# Designing a nanobody against a DUF3562 domain-containing protein

The target was the DUF3562 domain-containing protein of *Paraherbaspirillum soli*.

Target sequence: MLNKALYTDSQDHLRHLHYIKLLAEELKRPVQEITPVYEEILMLLKEQAQIHDYLAIFVSRRVRLTFHKISQARSAGQDWRQLI

Starting nanobody, numbered sequentially along the chain: QVQLQESGGGLVQAGGSLRLSCAAAGRINSNGFVGWFRQAPGKEREFVGTMDWGDGNTYYADSVKGRFIISRDNAKNTVYLQMNSLKPEDTAVYYCAAERPTRSLLRIDFYWGQGTQVTVSS

The structures and binding effects described here may be plausible, but all were computed and none was measured.

## Phe33 to Glu and Ile108 to Glu

The first mutant changed the binder's Phe33 to Glu in CDR1 and Ile108 to Glu in CDR3, and predicted affinity fell. Phe33 had rested against the target's Ile57, Phe58 and Arg61, whereas Glu33 kept only Arg61, with which it formed a salt bridge. Glu108 gained a hydrogen bond to the backbone of target Gln50 but gave up Leu45, Phe58 and a backbone hydrogen bond to Gln48.

Placing charges against nonpolar surface probably cost more than the new polar contacts repaid, although neither replacement was tested alone. The starting design remained the incumbent, the best design so far.

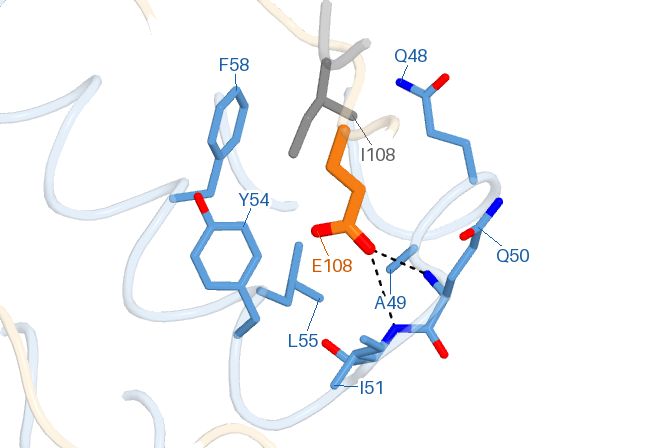
Binder Ile108 to Glu, with the old side chain in gray, the new one in orange and target residues, including Gln48, Gln50, Tyr54 and Phe58, in blue. In every panel, a dashed line is a polar contact in that particular model; the discussion ignores those that don't recur across predictions.

## Phe110 to Pro

Predicted affinity fell when the binder's Phe110 was changed to Pro in CDR3. The ring had lain against target Tyr54 and Phe58, while proline reached only Phe58. The nanobody also shifted, losing framework contacts with target Ile51 and Tyr54 and the salt bridge from its Glu99 to target Arg62. Proline's smaller surface and constrained backbone may both have unsettled the loop.

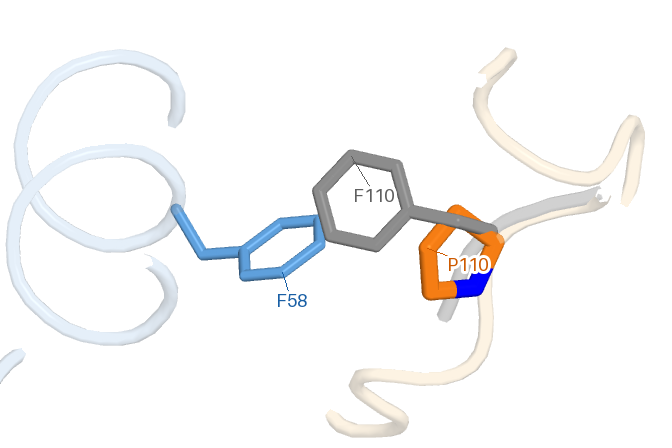
Binder Phe110 to Pro beside target Phe58, with the old binder superimposed on the new pose.

## Asp52 to Gly

Changing the binder's Asp52 to Gly in CDR2 brought a fall in predicted affinity. Aspartate had formed a salt bridge with target Arg61, which glycine scarcely reached. No other contact changed, so the missing charge pair was the simplest explanation.

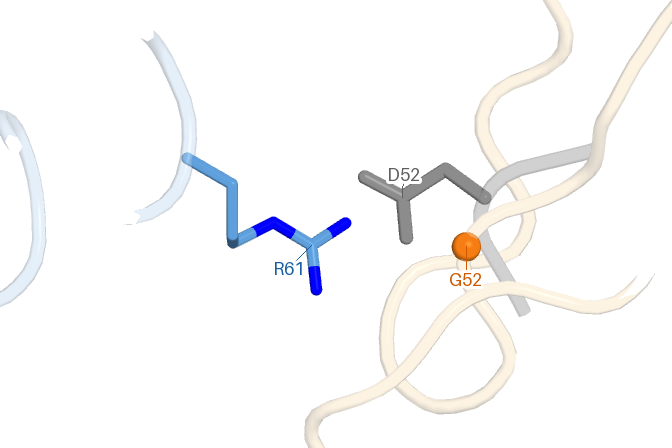
Binder Asp52 to Gly near target Arg61.

## Asp52 to His and Ser104 to Phe

With the binder replacements Asp52 to His and Ser104 to Phe, predicted affinity fell. Histidine, like glycine, only brushed target Arg61. In CDR3, Ser104 had grazed target Ile84, but Phe104 found no lasting partner, and the neighboring Leu105 lost its hold on Ile84. The result fitted a preference for an acid at position 52, though Phe104 may have contributed.

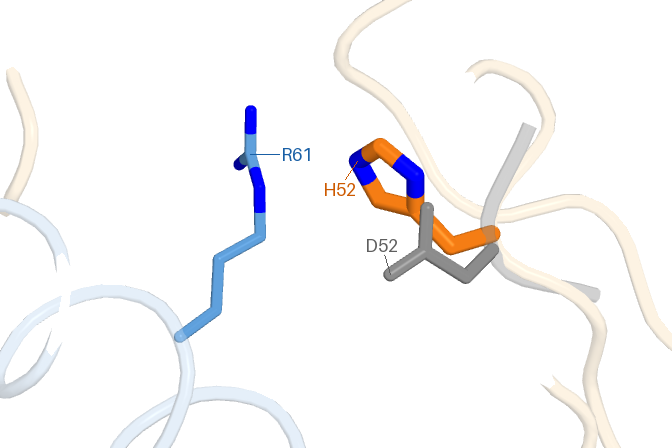
Binder Asp52 to His near target Arg61.

## Leu106 to Ala

The binder's Leu106 to Ala, in CDR3, made predicted affinity rise. Leucine had contacted target Leu44 and Ile84. Alanine kept Leu44 and the backbone hydrogen bond to target Gln48. Nearby, binder Leu105 gained contact with target Thr66 and binder Ile108 with target Arg62, while binder Glu99 left target Phe58.

A smaller side chain can help by letting its neighbors settle against the target, and that may have happened here. This mutant became the incumbent.

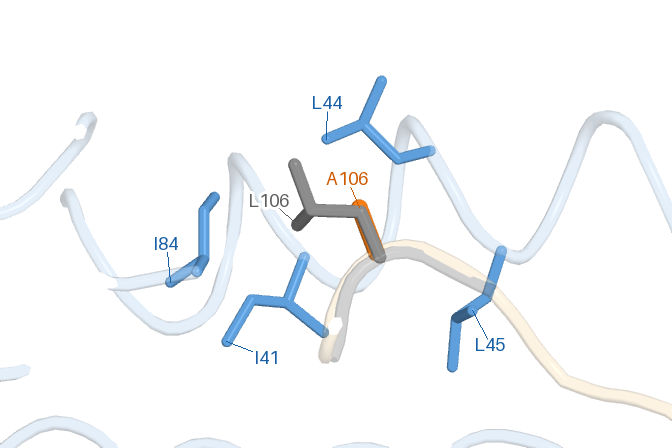
Binder Leu106 to Ala among target Ile41, Leu44, Leu45 and Ile84.

## Thr58 to Ile

Predicted affinity held about level after the binder's Thr58 was changed to Ile in CDR2. Neither residue made a lasting contact with the target, so the added nonpolar surface presumably had nothing to cover. The incumbent kept Thr58.

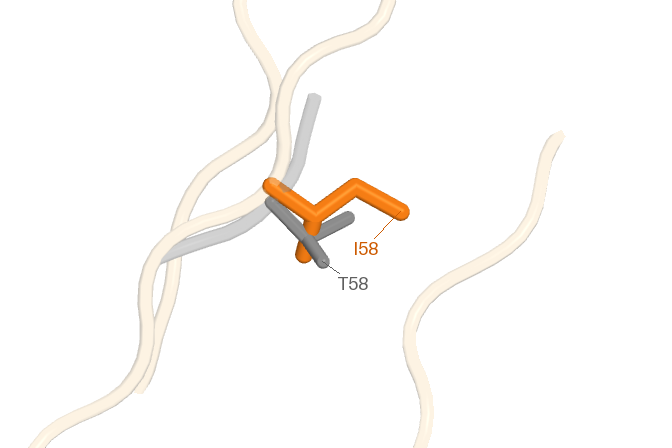
Binder Thr58 to Ile, with no target residue close enough to be drawn.

## Gly32 to Asp

The next mutant carried Gly32 to Asp in the binder's CDR1, and its predicted affinity fell. Glycine had lightly touched target Arg61, but aspartate did not pair with it. Instead the nanobody moved, and Arg61 lost both its hydrogen bond to the backbone of binder Asn31 and its salt bridge to binder Asp52. New contacts with target Asp53 and Tyr54 apparently did not compensate.

Glycine may have allowed a close approach or a backbone shape that aspartate could not, and it was retained.

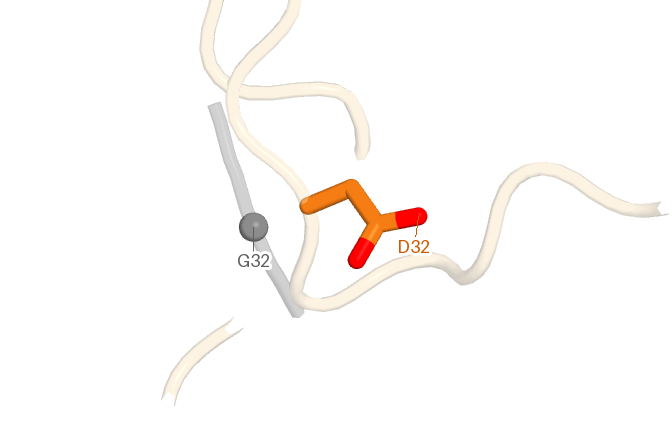
Binder Gly32 to Asp, with the old binder superimposed on the new pose and no target residue near enough to show.

## Tyr59 to Thr

Changing the binder's Tyr59 to Thr in CDR2 left predicted affinity essentially unchanged. Threonine still met target Ile57, which also gained a contact from binder Thr50. The aromatic ring seemed dispensable, but with no gain the replacement was not kept.

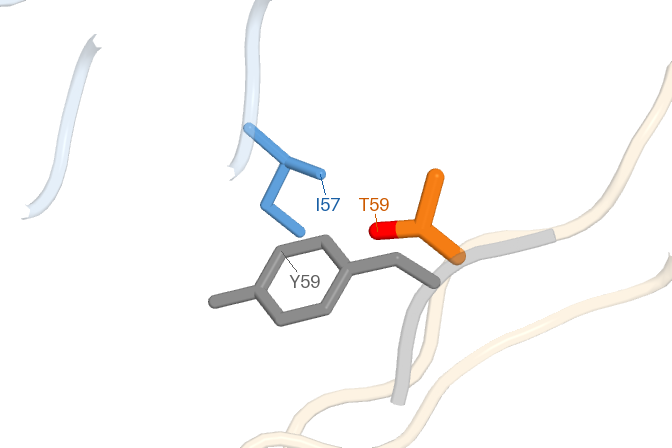
Binder Tyr59 to Thr beside target Ile57.

## Tyr59 to His

Tyr59 to His, at the same binder position, made little difference to predicted affinity. Histidine leaned on target Ile57 as tyrosine had, suggesting that quite different side chains could supply this contact. Tyr59 stayed.

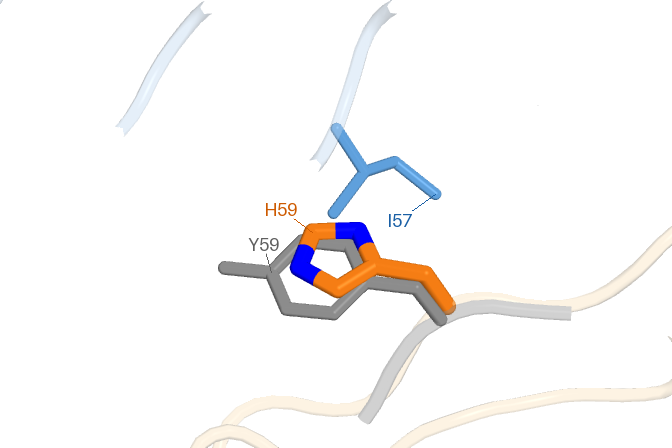
Binder Tyr59 to His beside target Ile57.

## Ser104 to Arg

Predicted affinity rose with the binder's Ser104 to Arg in CDR3. Where serine had only skimmed target Ile84, arginine lay against it. Binder Leu105 lost its packing against target Arg62 but reached Lys69 and formed a hydrogen bond with Leu83, backbone to backbone. Binder Asp52 also added packing against target Arg61.

No new salt bridge appeared, so the benefit may have come from arginine's long, flexible chain helping CDR3 engage the end of the target. Bulky phenylalanine had found no such contact in the earlier double mutant. Arg104 joined Ala106 in the incumbent.

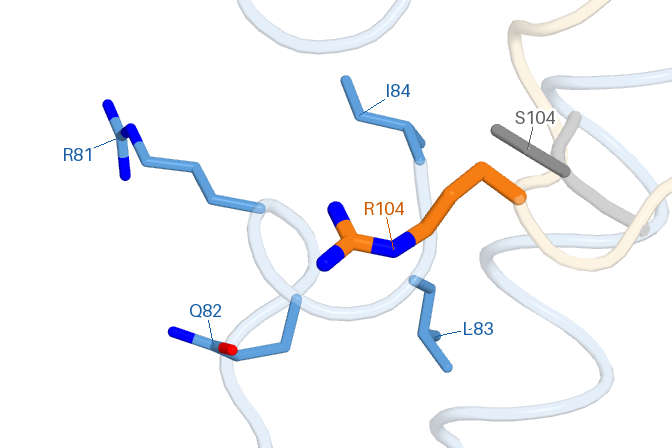
Binder Ser104 to Arg alongside target Arg81, Gln82, Leu83 and Ile84.

## Tyr59 to Lys and Ala106 to Tyr

When the binder's Tyr59 to Lys was combined with Ala106 to Tyr, predicted affinity fell sharply. Lys59 preserved the contact with target Ile57. In the incumbent, Ala106 had nestled among target Ile41, Leu44 and Ile84, its backbone hydrogen-bonded to that of Ile84. Tyr106 lost that bond and the Ile41 contact, and binder Leu105 parted from target Lys69.

Crowding at position 106 would agree with alanine's advantage over leucine. A penalty from the charge of Lys59 could not be excluded, however, and both replacements were dropped.

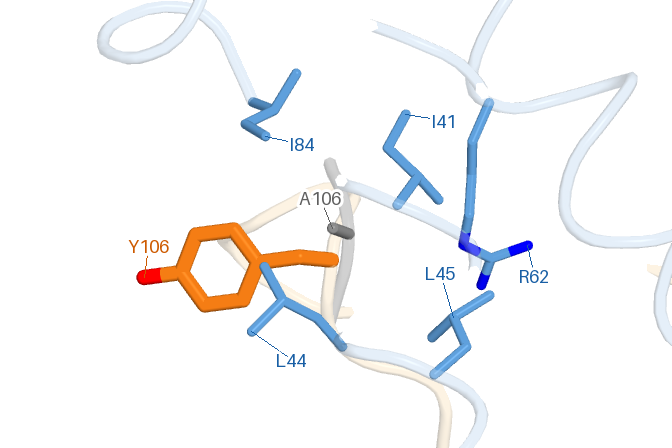
Binder Ala106 to Tyr among target Ile41, Leu44, Leu45, Arg62 and Ile84.

## Phe33 to Tyr and Leu105 to Ile

Together, the binder replacements Phe33 to Tyr and Leu105 to Ile produced a rise in predicted affinity. Tyr33 kept the ring's contacts with target Ile57, Phe58 and Arg61 and added a hydrogen bond to the backbone of Ile57. Ile105 retained target Leu65, Thr66, Lys69, Leu83 and Ile84 and added packing against Arg62, though the backbone bond to Leu83 disappeared. Binder Arg104 gained a hydrogen bond to the backbone of target Gln82.

Either conservative change could have refined the fit, so neither could take sole credit. Both entered the incumbent.

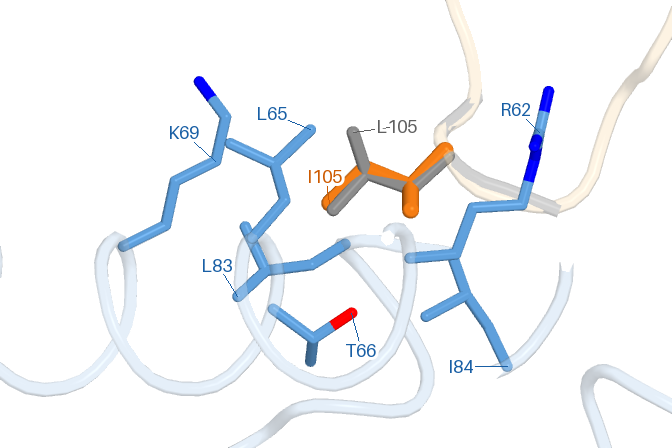
Binder Leu105 to Ile amid target Arg62, Leu65, Thr66, Lys69, Leu83 and Ile84.

## Thr50 to Asp and Glu99 to Gly

This mutant paired the binder's Thr50 to Asp in CDR2 with Glu99 to Gly in CDR3, and predicted affinity fell steeply. Thr50 had hardly reached target Ile57. Asp50 formed a salt bridge with target Arg61, but Gly99 forfeited the one with Arg62. The nanobody changed position, separating its Tyr33 from target Ile57 and breaking the bond between its Asn31 backbone and Arg61.

Salt bridges did not appear interchangeable, perhaps because their locations helped set the binder's orientation. The incumbent stood.

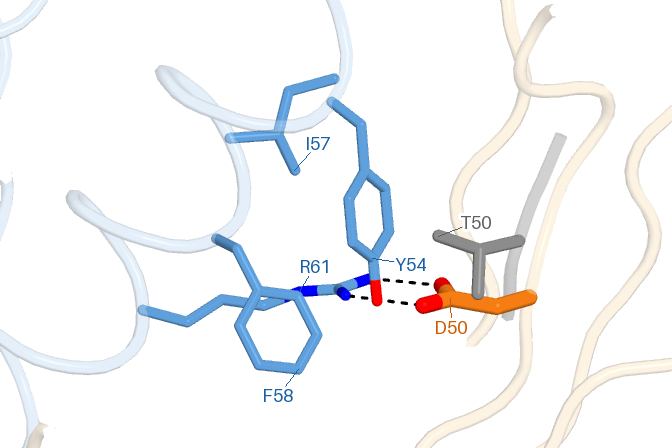
Binder Thr50 to Asp near target Tyr54, Ile57, Phe58 and Arg61.

## Ser30 to Val and Ile108 to Trp

The binder's Ser30 to Val in CDR1 and Ile108 to Trp in CDR3 led to a fall in predicted affinity. Ser30 had made only glancing contact with target Arg61, whereas the Val30 backbone hydrogen-bonded to it. Trp108 reached target Leu55 and bonded to the backbone of Leu45, but lost isoleucine's contacts with Gln50 and Arg62.

Given the new hydrogen bonds, the contacts did not readily explain the fall. The large indole may have fitted less comfortably, but its effect was not isolated. Neither replacement was carried forward.

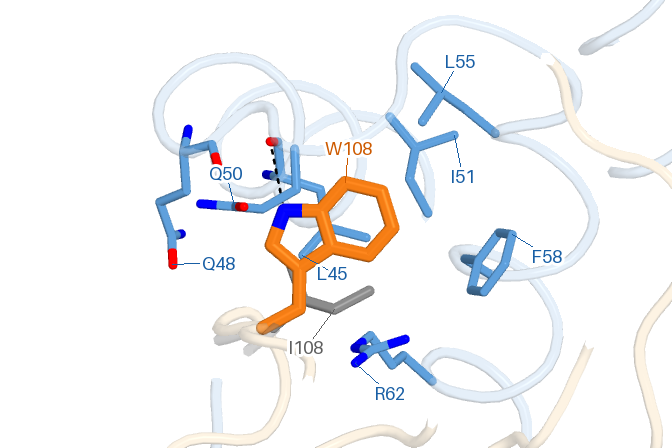
Binder Ile108 to Trp among target Leu45, Gln48, Gln50, Ile51, Leu55, Phe58 and Arg62.

## Asn31 to Lys and Ile105 to Asn

After the binder replacements Asn31 to Lys in CDR1 and Ile105 to Asn in CDR3, predicted affinity fell a long way. Lys31 maintained the backbone hydrogen bond to target Arg61. Asn105 made new hydrogen bonds to target Thr66 and the Arg62 backbone, but no longer packed against Thr66, Lys69 or Leu83. The binder's Tyr33 and Ile108 lost contacts too.

Polar bonds were probably a poor exchange for nonpolar packing at position 105, although a positive charge near Arg61 could also have hurt. The incumbent was retained.

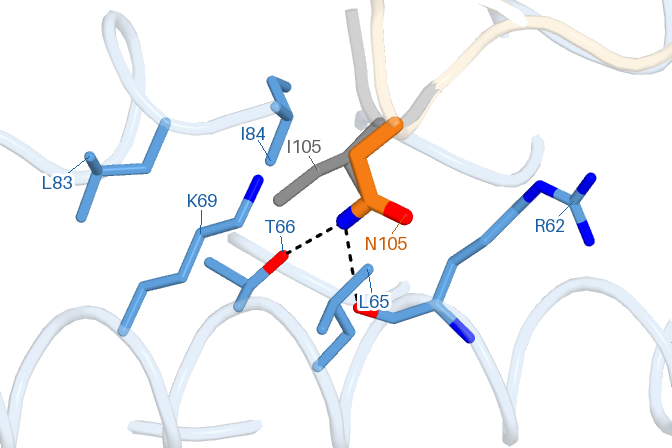
Binder Ile105 to Asn amid target Arg62, Leu65, Thr66, Lys69, Leu83 and Ile84.

## Tyr33 to Val

With the binder's Tyr33 changed to Val, predicted affinity stayed about the same. Valine kept target Arg61 but lost Phe58 and Ile57, including the hydrogen bond. Some CDR3 contacts also lapsed, while binder Tyr59 gained a hydrogen bond to target Tyr19 and a contact with Tyr54.

These gains may have offset the losses. In any case, neither the ring nor the hydroxyl at position 33 appeared essential. The incumbent kept Tyr33.

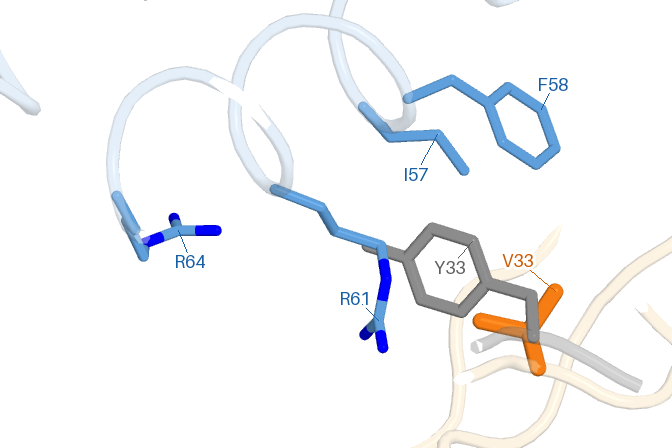
Binder Tyr33 to Val near target Ile57, Phe58, Arg61 and Arg64.

## The final design and what the target favored

The best design carried Phe33 to Tyr, Ser104 to Arg, Leu105 to Ile and Leu106 to Ala. Its predicted affinity had risen far above that of the start, and its interface was modelled with confidence.

Final sequence: QVQLQESGGGLVQAGGSLRLSCAAAGRINSNGYVGWFRQAPGKEREFVGTMDWGDGNTYYADSVKGRFIISRDNAKNTVYLQMNSLKPEDTAVYYCAAERPTRRIARIDFYWGQGTQVTVSS

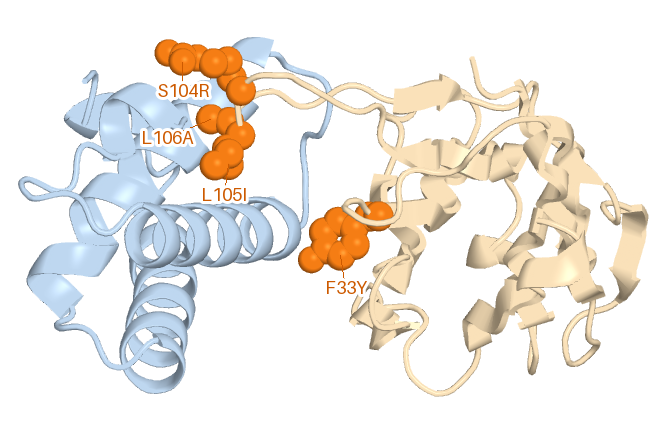
The final complex, with the target in pale blue, the binder in pale orange and the side chains that differ from the start as orange spheres.

The predictions favored an interface carried largely by the binder's CDR3. They preferred arginine at 104 against target Ile84, a branched nonpolar residue at 105 against target Leu65, Thr66 and Leu83, and a small residue at 106 beside target Ile41 and Leu44. Binder Ile108 and Phe110 covered the nonpolar surface around target Ile51 and Phe58, supported by framework Phe37 and Phe47.

The predictions also favored keeping the binder's Gly32 and its acids Asp52 and Glu99, which paired with target Arg61 and Arg62 respectively. Binder positions 33, 58 and 59 tolerated some variety.

The changes to avoid were Asp at binder position 32, Pro at 110 and loss of the acid at 52. Double mutants argued, less conclusively, against losing the acid at 99 and against a polar residue at 105, bulk at 106, and negative charge or a large ring at 108. Added hydrogen bonds and salt bridges did not reliably raise predicted affinity when existing packing was lost.